User: How does a small helical binder hold on to a surface that mixes aromatic rings, charges of both signs and exposed backbone? The target is a bacterial DUF4258 domain-containing protein, and the binder has 75 residues.

Target sequence: MDLEIYQKLCSKSKILWTQHCLQRMQERDISRADVKNGIATGEIIEDYPEDYPNPSCLIFGYNVNGQILHIVAGCDNINIYIITAYYPDTKKFEDDLKTRRKR

Starting binder: VSEEEFEEILRFLRKNMPAEYTNSVRDIYEDERKGGRPSAKLLFYLREILKAVRAGDSEKAVRIVKSMIRVFAPQ

This is the structural model for those sequences.
């Protein structure tokens, strides 16, 4: 998936927020602004081309306060679909919070 | 999705995927039930898994399981 498409749609606020996604964001103290900033500042660090029902990817970016944020999202060329977002930790990712540990 | 249908999914997982997937799916289901009822999003995934299992399309069932885990337990 091409990061430029995600950033273009993000700049146009073409983001679909499901109730599931918004609930998880609220539980994790992640705002819509944090996710938008994460996409705008981010890079794709994992691709999930076989995701169901549609392909998705993991975006590494920064919230509005400069904290590292992971965003799982898909795209249909009209909108970004936010699947989930979370603050990563070093239990599952290396110290750079970009490389998944193989444990 | 009935309890019998969920057990059918778990039997598929035990046969076709590493045990960690069975544990993850069970944990997701139980956690969602603590909130009352499984969400519409979880039921969508479970129904799609069951359809693929019953169609004998193990590769599709595996895809859907992995995607569901990403939605509900992303780390």
């Amino acid at each position: 998936m091409d990061l430029e498409i995600y950033q273009k749609l993000c700049s146009k606020s073409k983001i679909l927020w499901t109730q599931h996604c918004l609930q998880r964001m609220q539980e994790r103290d992640i705002s819509r602004a944090d996710v938008k900033n994460g996409i705008a500042t981010g890079e794709i660090i994992e691709d999930y081309p076989e995701d169901y029902p549609n392909p998705s990817c993991l975006i590494f970016g920064y919230n509005v306060n400069g904290q590292i944020l992971h965003i799982v999202a898909g795209c249909d060329n009209i909108n970004i679909y936010i699947i989930t977002a979370y603050y990563p930790d070093t239990k599952k990712f290396e110290d750079d919070l970009k490389t998944r540990r193989k444990r | 999705v009935s309890e019998e249908e969920f057990e059918e999914i778990l039997r598929f997982l035990r046969k076709n995927m590493p045990a960690e997937y069975t544990n993850s799916v069970r944990d997701i289901y139980e956690d969602e039930r603590k909130g009352g009822r499984p969400s519409a999003k979880l039921l969508f995934y479970l129904r799609e898994i069951l359809k693929a299992v019953r169609a004998g399309d193990s590769e599709k069932a595996v895809r859907i399981v992995k995607s569901m885990i990403r939605v509900f337990a992303p780390q």

Reply: It has to cover the rings while giving polar groups partners to replace the water they lose. Here the target presents a helix bearing H20, R24 and E27, a loop from E50 to P53, and strands bearing Y48, I83, T84 and Y86. All structures and outcomes that follow are computed predictions for the interface, not measurements.

User: Each mutant is compared with the parent sequence, the best design so far. What does E48V with S67N do?

Reply: The pair is predicted to be very harmful. In the parent, binder E48 hydrogen-bonds to target Y52, while binder S67 bonds to target D51 and the Y52 backbone. The mutant has no reliable bound arrangement, so its new contacts are unknown, and this result cannot separate the substitutions.

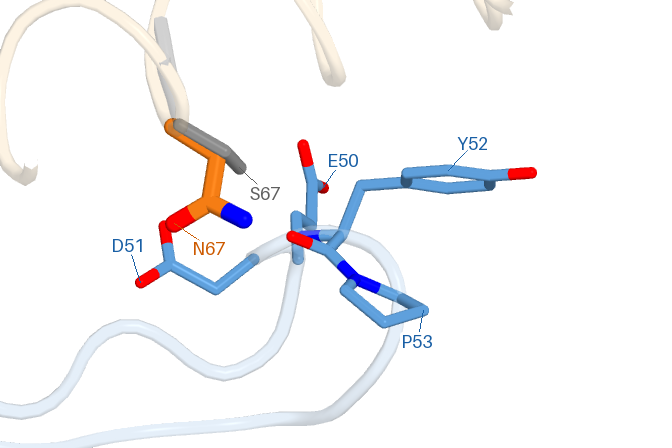
S67N overlaid on the parent pose near target E50, D51, Y52 and P53, with the old side chain gray, the new one orange and target residues blue. The close-ups each come from a single predicted structure, whose polar contacts are dashed; the discussion ignores those that don't recur across predictions.

User: And S67N alone?

Reply: That is also a large predicted loss, again without a dependable pose. Binder S67 lies against target Y52 as it makes its hydrogen bonds, so there may be room for a small hydroxyl but not a longer amide. S67N is enough to account for the previous result, leaving the effect of E48V open.

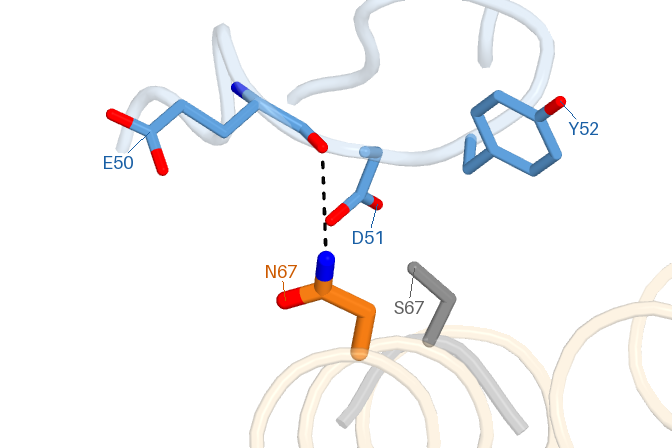
S67N beside target E50, D51 and Y52.

User: What about K60L with R70E?

Reply: The calculation strongly disfavors it and cannot place the binder with confidence. Originally binder K60 touches target Y52, while binder R70 lies against target Y48 and V72 and forms a salt bridge with D51. Glutamate would face that aspartate with a like charge, a plausible cause, although K60L may contribute.

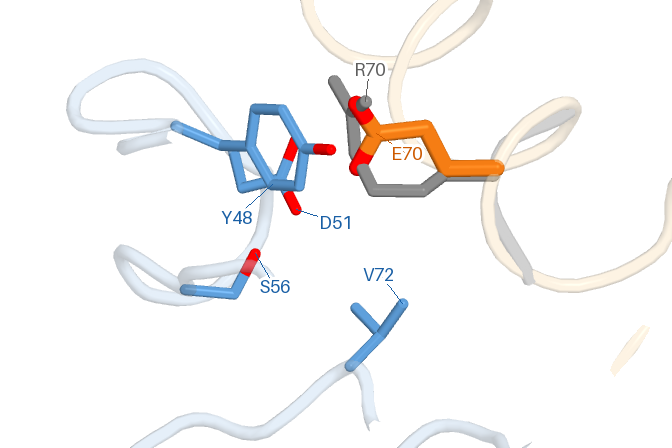
R70E overlaid on the parent pose near target Y48, D51, S56 and V72.

User: How does F44Y fare?

Reply: It is predicted to be harmless, with no gain, so the parent sequence stays. Either ring rests against target Y52, and the added hydroxyl finds no evident partner.

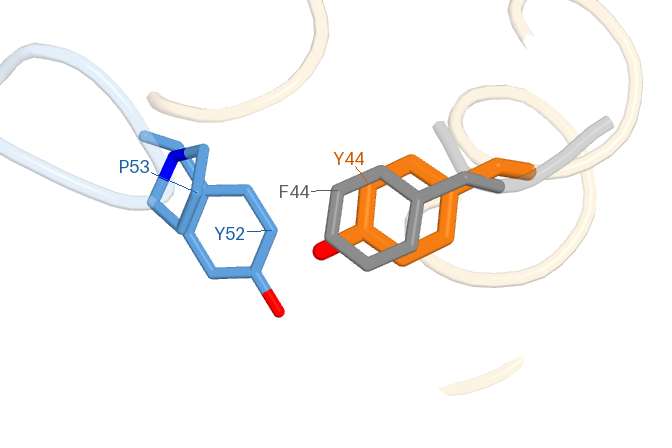
F44Y beside target Y52 and P53.

User: What happens with V65A?

Reply: The calculation is indifferent, and valine stays. Position 65 is in the binder's fourth helix, close in sequence to interface residues, but neither side chain makes a lasting target contact.

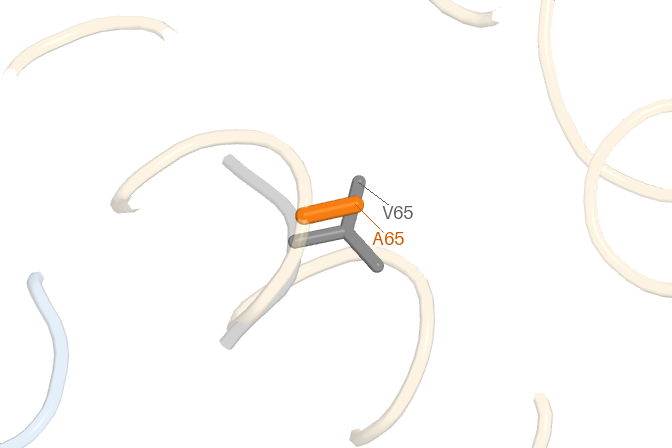
V65A, with no target residue near enough to draw.

User: And L13V?

Reply: This is predicted to be neutral and is not kept. Neither leucine nor valine engages the target from this spot in the binder's first helix.

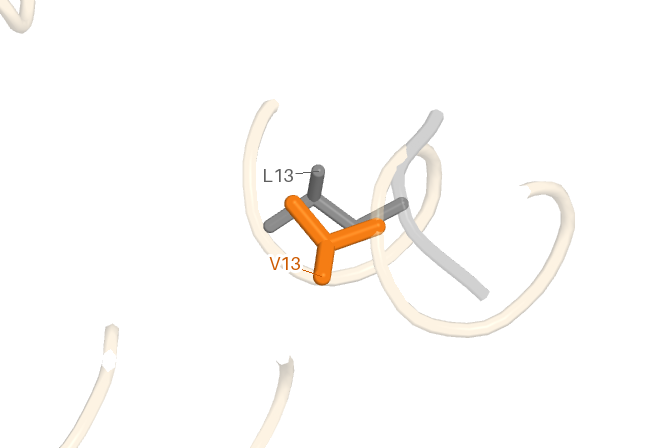
L13V, with no target residue in range.

User: What about R70A with Q75Y?

Reply: Together they give a large predicted loss. Alanine cannot reproduce binder R70's salt bridge to target D51, and tyrosine replaces a terminal glutamine that touches target Y86 and bonds to the D89 backbone. No trustworthy pose emerges. Both mutants lacking R70 fare badly, which suggests it matters, though neither isolates it.

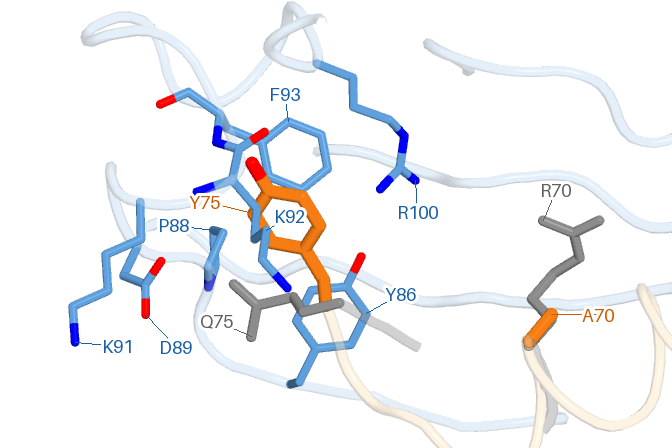
Q75Y and R70A overlaid on the parent pose, with target residues including Y86, P88 and D89.

User: What does I64K do?

Reply: It is strongly disfavored by the calculation. Binder I64, in the fourth helix, sets a nonpolar surface against target Y52, and with lysine the binder has no well-defined placement. The likely cost is replacing a branched hydrocarbon with a flexible chain whose charge needs water or a partner.

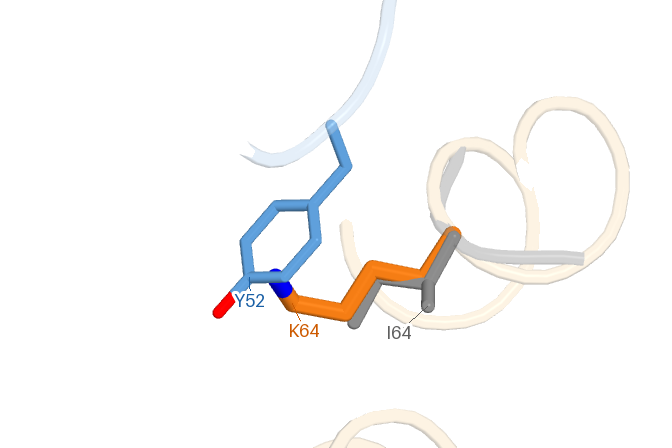
I64K overlaid on the parent pose beside target Y52.

User: And G35R?

Reply: This substitution is predicted to be helpful and enters the parent sequence. Glycine, in the binder's second helix, makes no regular target contact, whereas arginine reaches target E27 to form a salt bridge. The backbone of binder F72 also gains a hydrogen bond to target R24. The new arginine sits near R24's positive charge, but the added interactions apparently outweigh that repulsion.

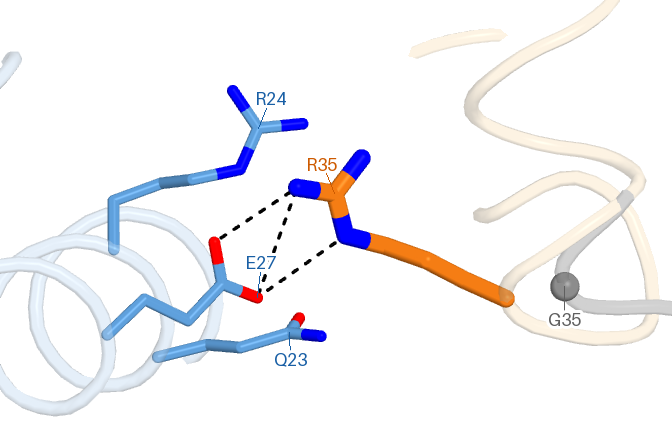
G35R beside target Q23, R24 and E27.

User: What comes of R47N, E48N and A73I together?

Reply: They bring a predicted gain, and all are carried forward. Binder N48 keeps the hydrogen bond and packing that glutamate has with target Y52, so that contact seems not to need a charge. Binder positions 47 and 73 have no consistent target contact before or after.

Elsewhere, binder R35 settles against target R24, and binder Q75 adds a hydrogen bond to target D89 and contact with F93. Binder K60 leaves target Y52, while the backbones of binder V71 and F72 lose their bonds to target H20 and R24, respectively. No single substitution can take the credit.

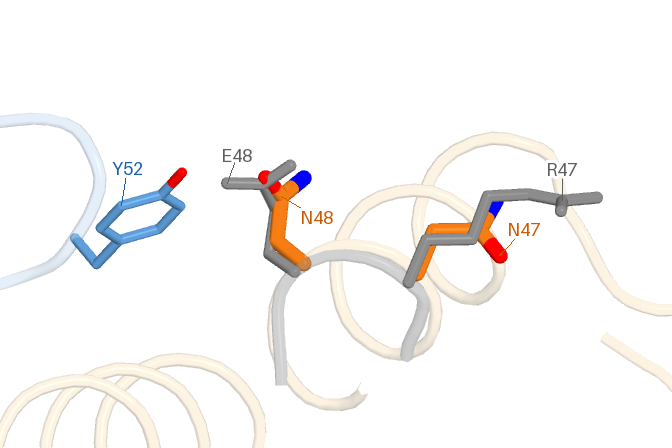
E48N and R47N, shown with target Y52.

User: How about K41T, R63D and Q75R?

Reply: That combination is predicted to be very harmful. In the parent, binder K41 rests on target H20, binder R63 bonds to the backbone of target E50, and binder Q75 touches target residues including Y86, D89 and R100. The mutant yields no convincing complex. Aspartate at 63 might be repelled by target E50 and D51, but any of these substitutions could contribute.

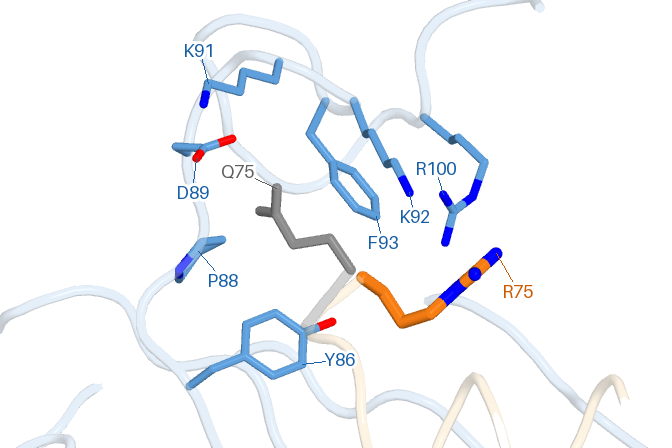
Q75R with target residues including Y86, D89, K92 and R100.

User: What about R35Y with K41I?

Reply: It is a predicted loss, so the parent sequence stands. Tyrosine at binder position 35 gives up the salt bridge to target E27 and the packing against R24, while binder I41 still touches target H20. Binder Y45 gains packing against target Y52, and binder Q75 loses its bond to the target D89 backbone. The missing salt bridge is a reasonable suspect, though this pair does not isolate it.

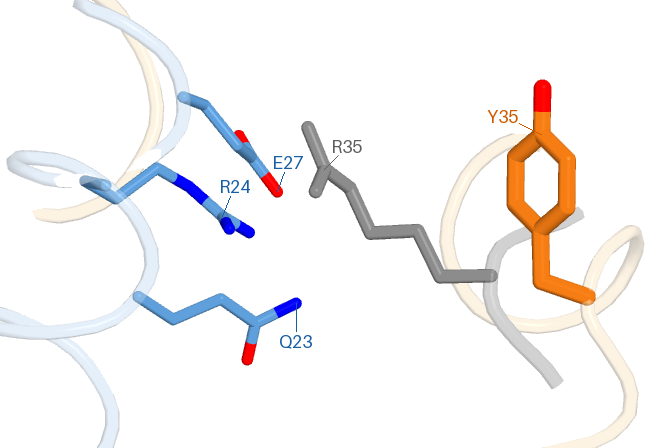
R35Y with target Q23, R24 and E27.

User: What does V71A do?

Reply: The calculation favors it, and it joins the parent sequence. Valine in the binder's fourth helix presses on target H20, whereas alanine only grazes target I83 and T84. New hydrogen bonds appear from binder E32 to target H20, binder K41 to the target I83 backbone, and binder R63 to the target D51 backbone, although binder Y45 loses its bond to the target Y52 backbone. The smaller side chain may let the surfaces settle so that other residues reach their partners.

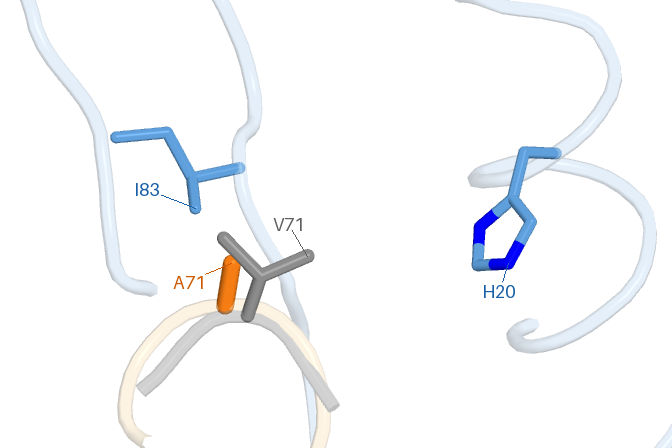
V71A beside target H20 and I83.

User: And S2T?

Reply: No real change is predicted, and serine stays. Both residues lack a persistent target contact from the binder's N-terminal loop.

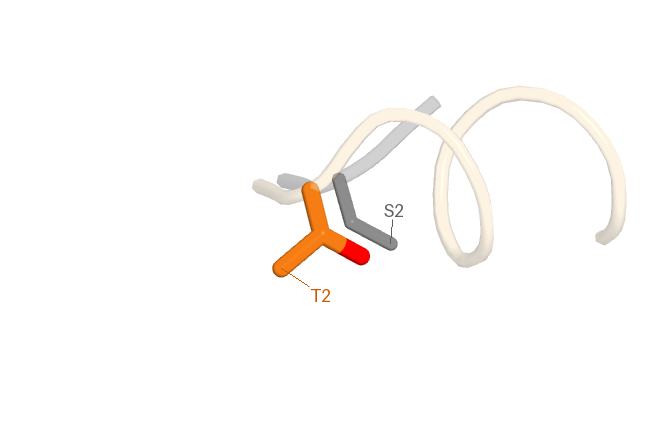
S2T, with no target residue close enough to show.

User: What does F44Y do in the current parent sequence?

Reply: Again it is predicted to be harmless and is not adopted. Both rings lie against target Y52 and P53, suggesting that their shared aromatic surface is what this third-helix position supplies.

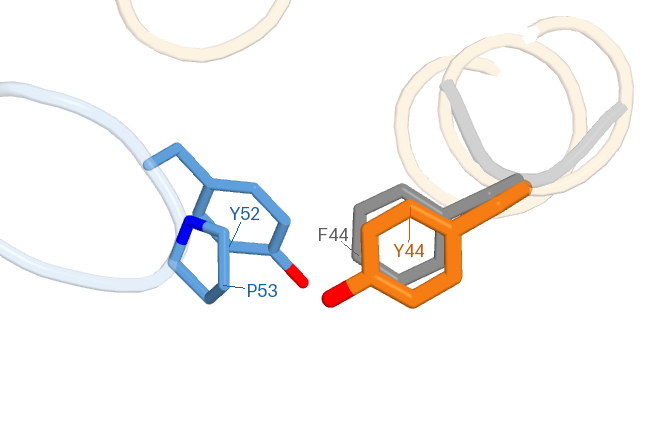
F44Y with target Y52 and P53.

User: How do E32R, K41T and R63S fare?

Reply: The set is disfavored by the calculation. Binder E32 bonds to target H20 and pairs with R24, whereas arginine there holds neither, possibly because R24 repels it. Binder T41 still touches target H20 but lacks the bond to the I83 backbone. Binder S63 keeps the bond to the backbone of target E50 but loses that to D51. Contacts return between binder K60 and target Y52, and between the binder A71 backbone and target H20, evidently without compensating. Each substitution's share is unknown.

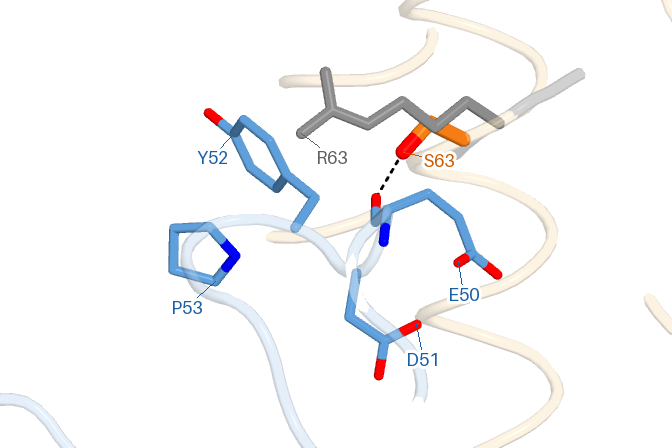
R63S beside target E50, D51, Y52 and P53.

User: What about the reversion R35G?

Reply: It is predicted to be harmful, so arginine stays. Glycine loses the salt bridge to target E27 and the contact with R24, and binder R63 lets go of the target D51 backbone. This isolates position 35 and supports the idea that a long, positive side chain suits it.

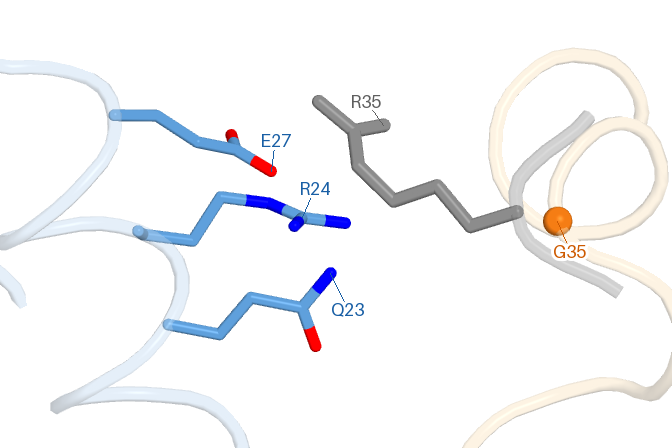
R35G with target Q23, R24 and E27.

User: And K41L?

Reply: A predicted loss follows, and lysine is retained. From the binder's third helix, leucine still covers target H20 but cannot donate a hydrogen bond to the I83 backbone. Binder E32 also loses its bond to target H20, binder R63 its bond to the target D51 backbone, and binder Q75 its contact with target Y86, while the binder A71 backbone gains a bond to H20. Lysine probably fits because it offers both a hydrocarbon stem and a polar tip.

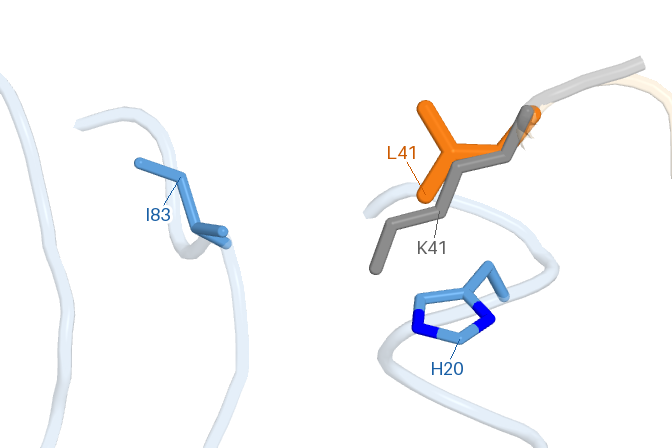
K41L beside target H20 and I83.

User: What happens with V1M and P74K?

Reply: The pair is predicted to be helpful, and both are kept. Binder position 1 makes no sustained target contact either way. In the binder's tail, P74 rests on target Y86, whereas lysine only brushes target R28 and Y86. Binder I73 now lies against Y86 and bonds through its backbone to target T84, while binder Q75 loses contact with target Y86 and P88 and its bond to the D89 backbone. Removing proline may free the tail to rearrange, although P74K is not tested alone.

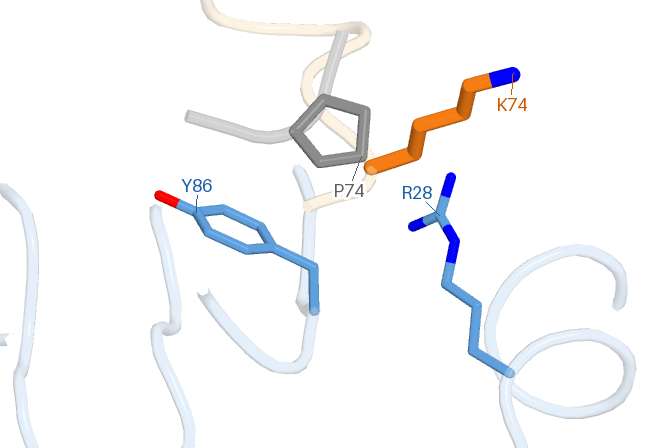
P74K beside target R28 and Y86.

User: Which design is best overall?

Reply: The one carrying V1M, G35R, R47N, E48N, V71A, A73I and P74K. It is a large predicted gain over the start, with a confidently modelled interface.

Final binder: MSEEEFEEILRFLRKNMPAEYTNSVRDIYEDERKRGRPSAKLLFYLNNILKAVRAGDSEKAVRIVKSMIRAFIKQ

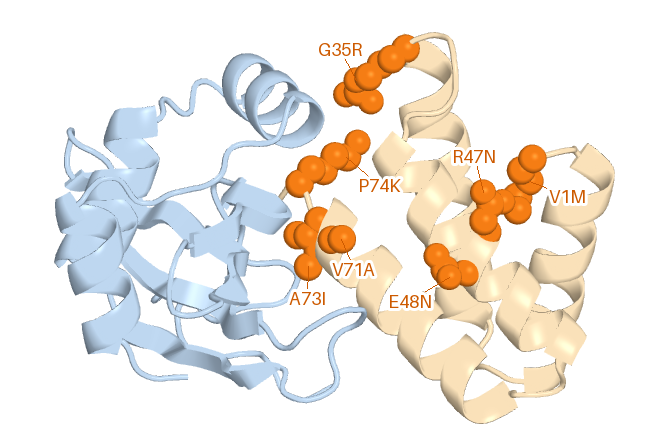
The whole final complex, with the target pale blue, the binder pale orange and side chains that differ from the start as orange spheres.

User: So what does this target want from a binder?

Reply: The predictions favor surrounding target Y52 with an aromatic ring at binder position 44, a hydrogen-bonding side chain at 48, nonpolar isoleucine at 64 and a small serine at 67. Nearby, arginine appears to suit binder position 63, which bonds to the backbone of target E50 and D51, and position 70, which pairs with D51, though both are changed only alongside other residues.

Facing the target's helix, they favor binder E32 for target H20 and R24, binder R35 for target E27, and binder K41 to span target H20 and the I83 backbone. Alanine is preferred over valine at binder position 71, and the favored tail places binder I73 against target T84 and Y86.

They argue against asparagine at binder position 67, lysine at 64, glycine at 35 and leucine at 41 and, less certainly, against reversing the charges at 32, 63 or 70.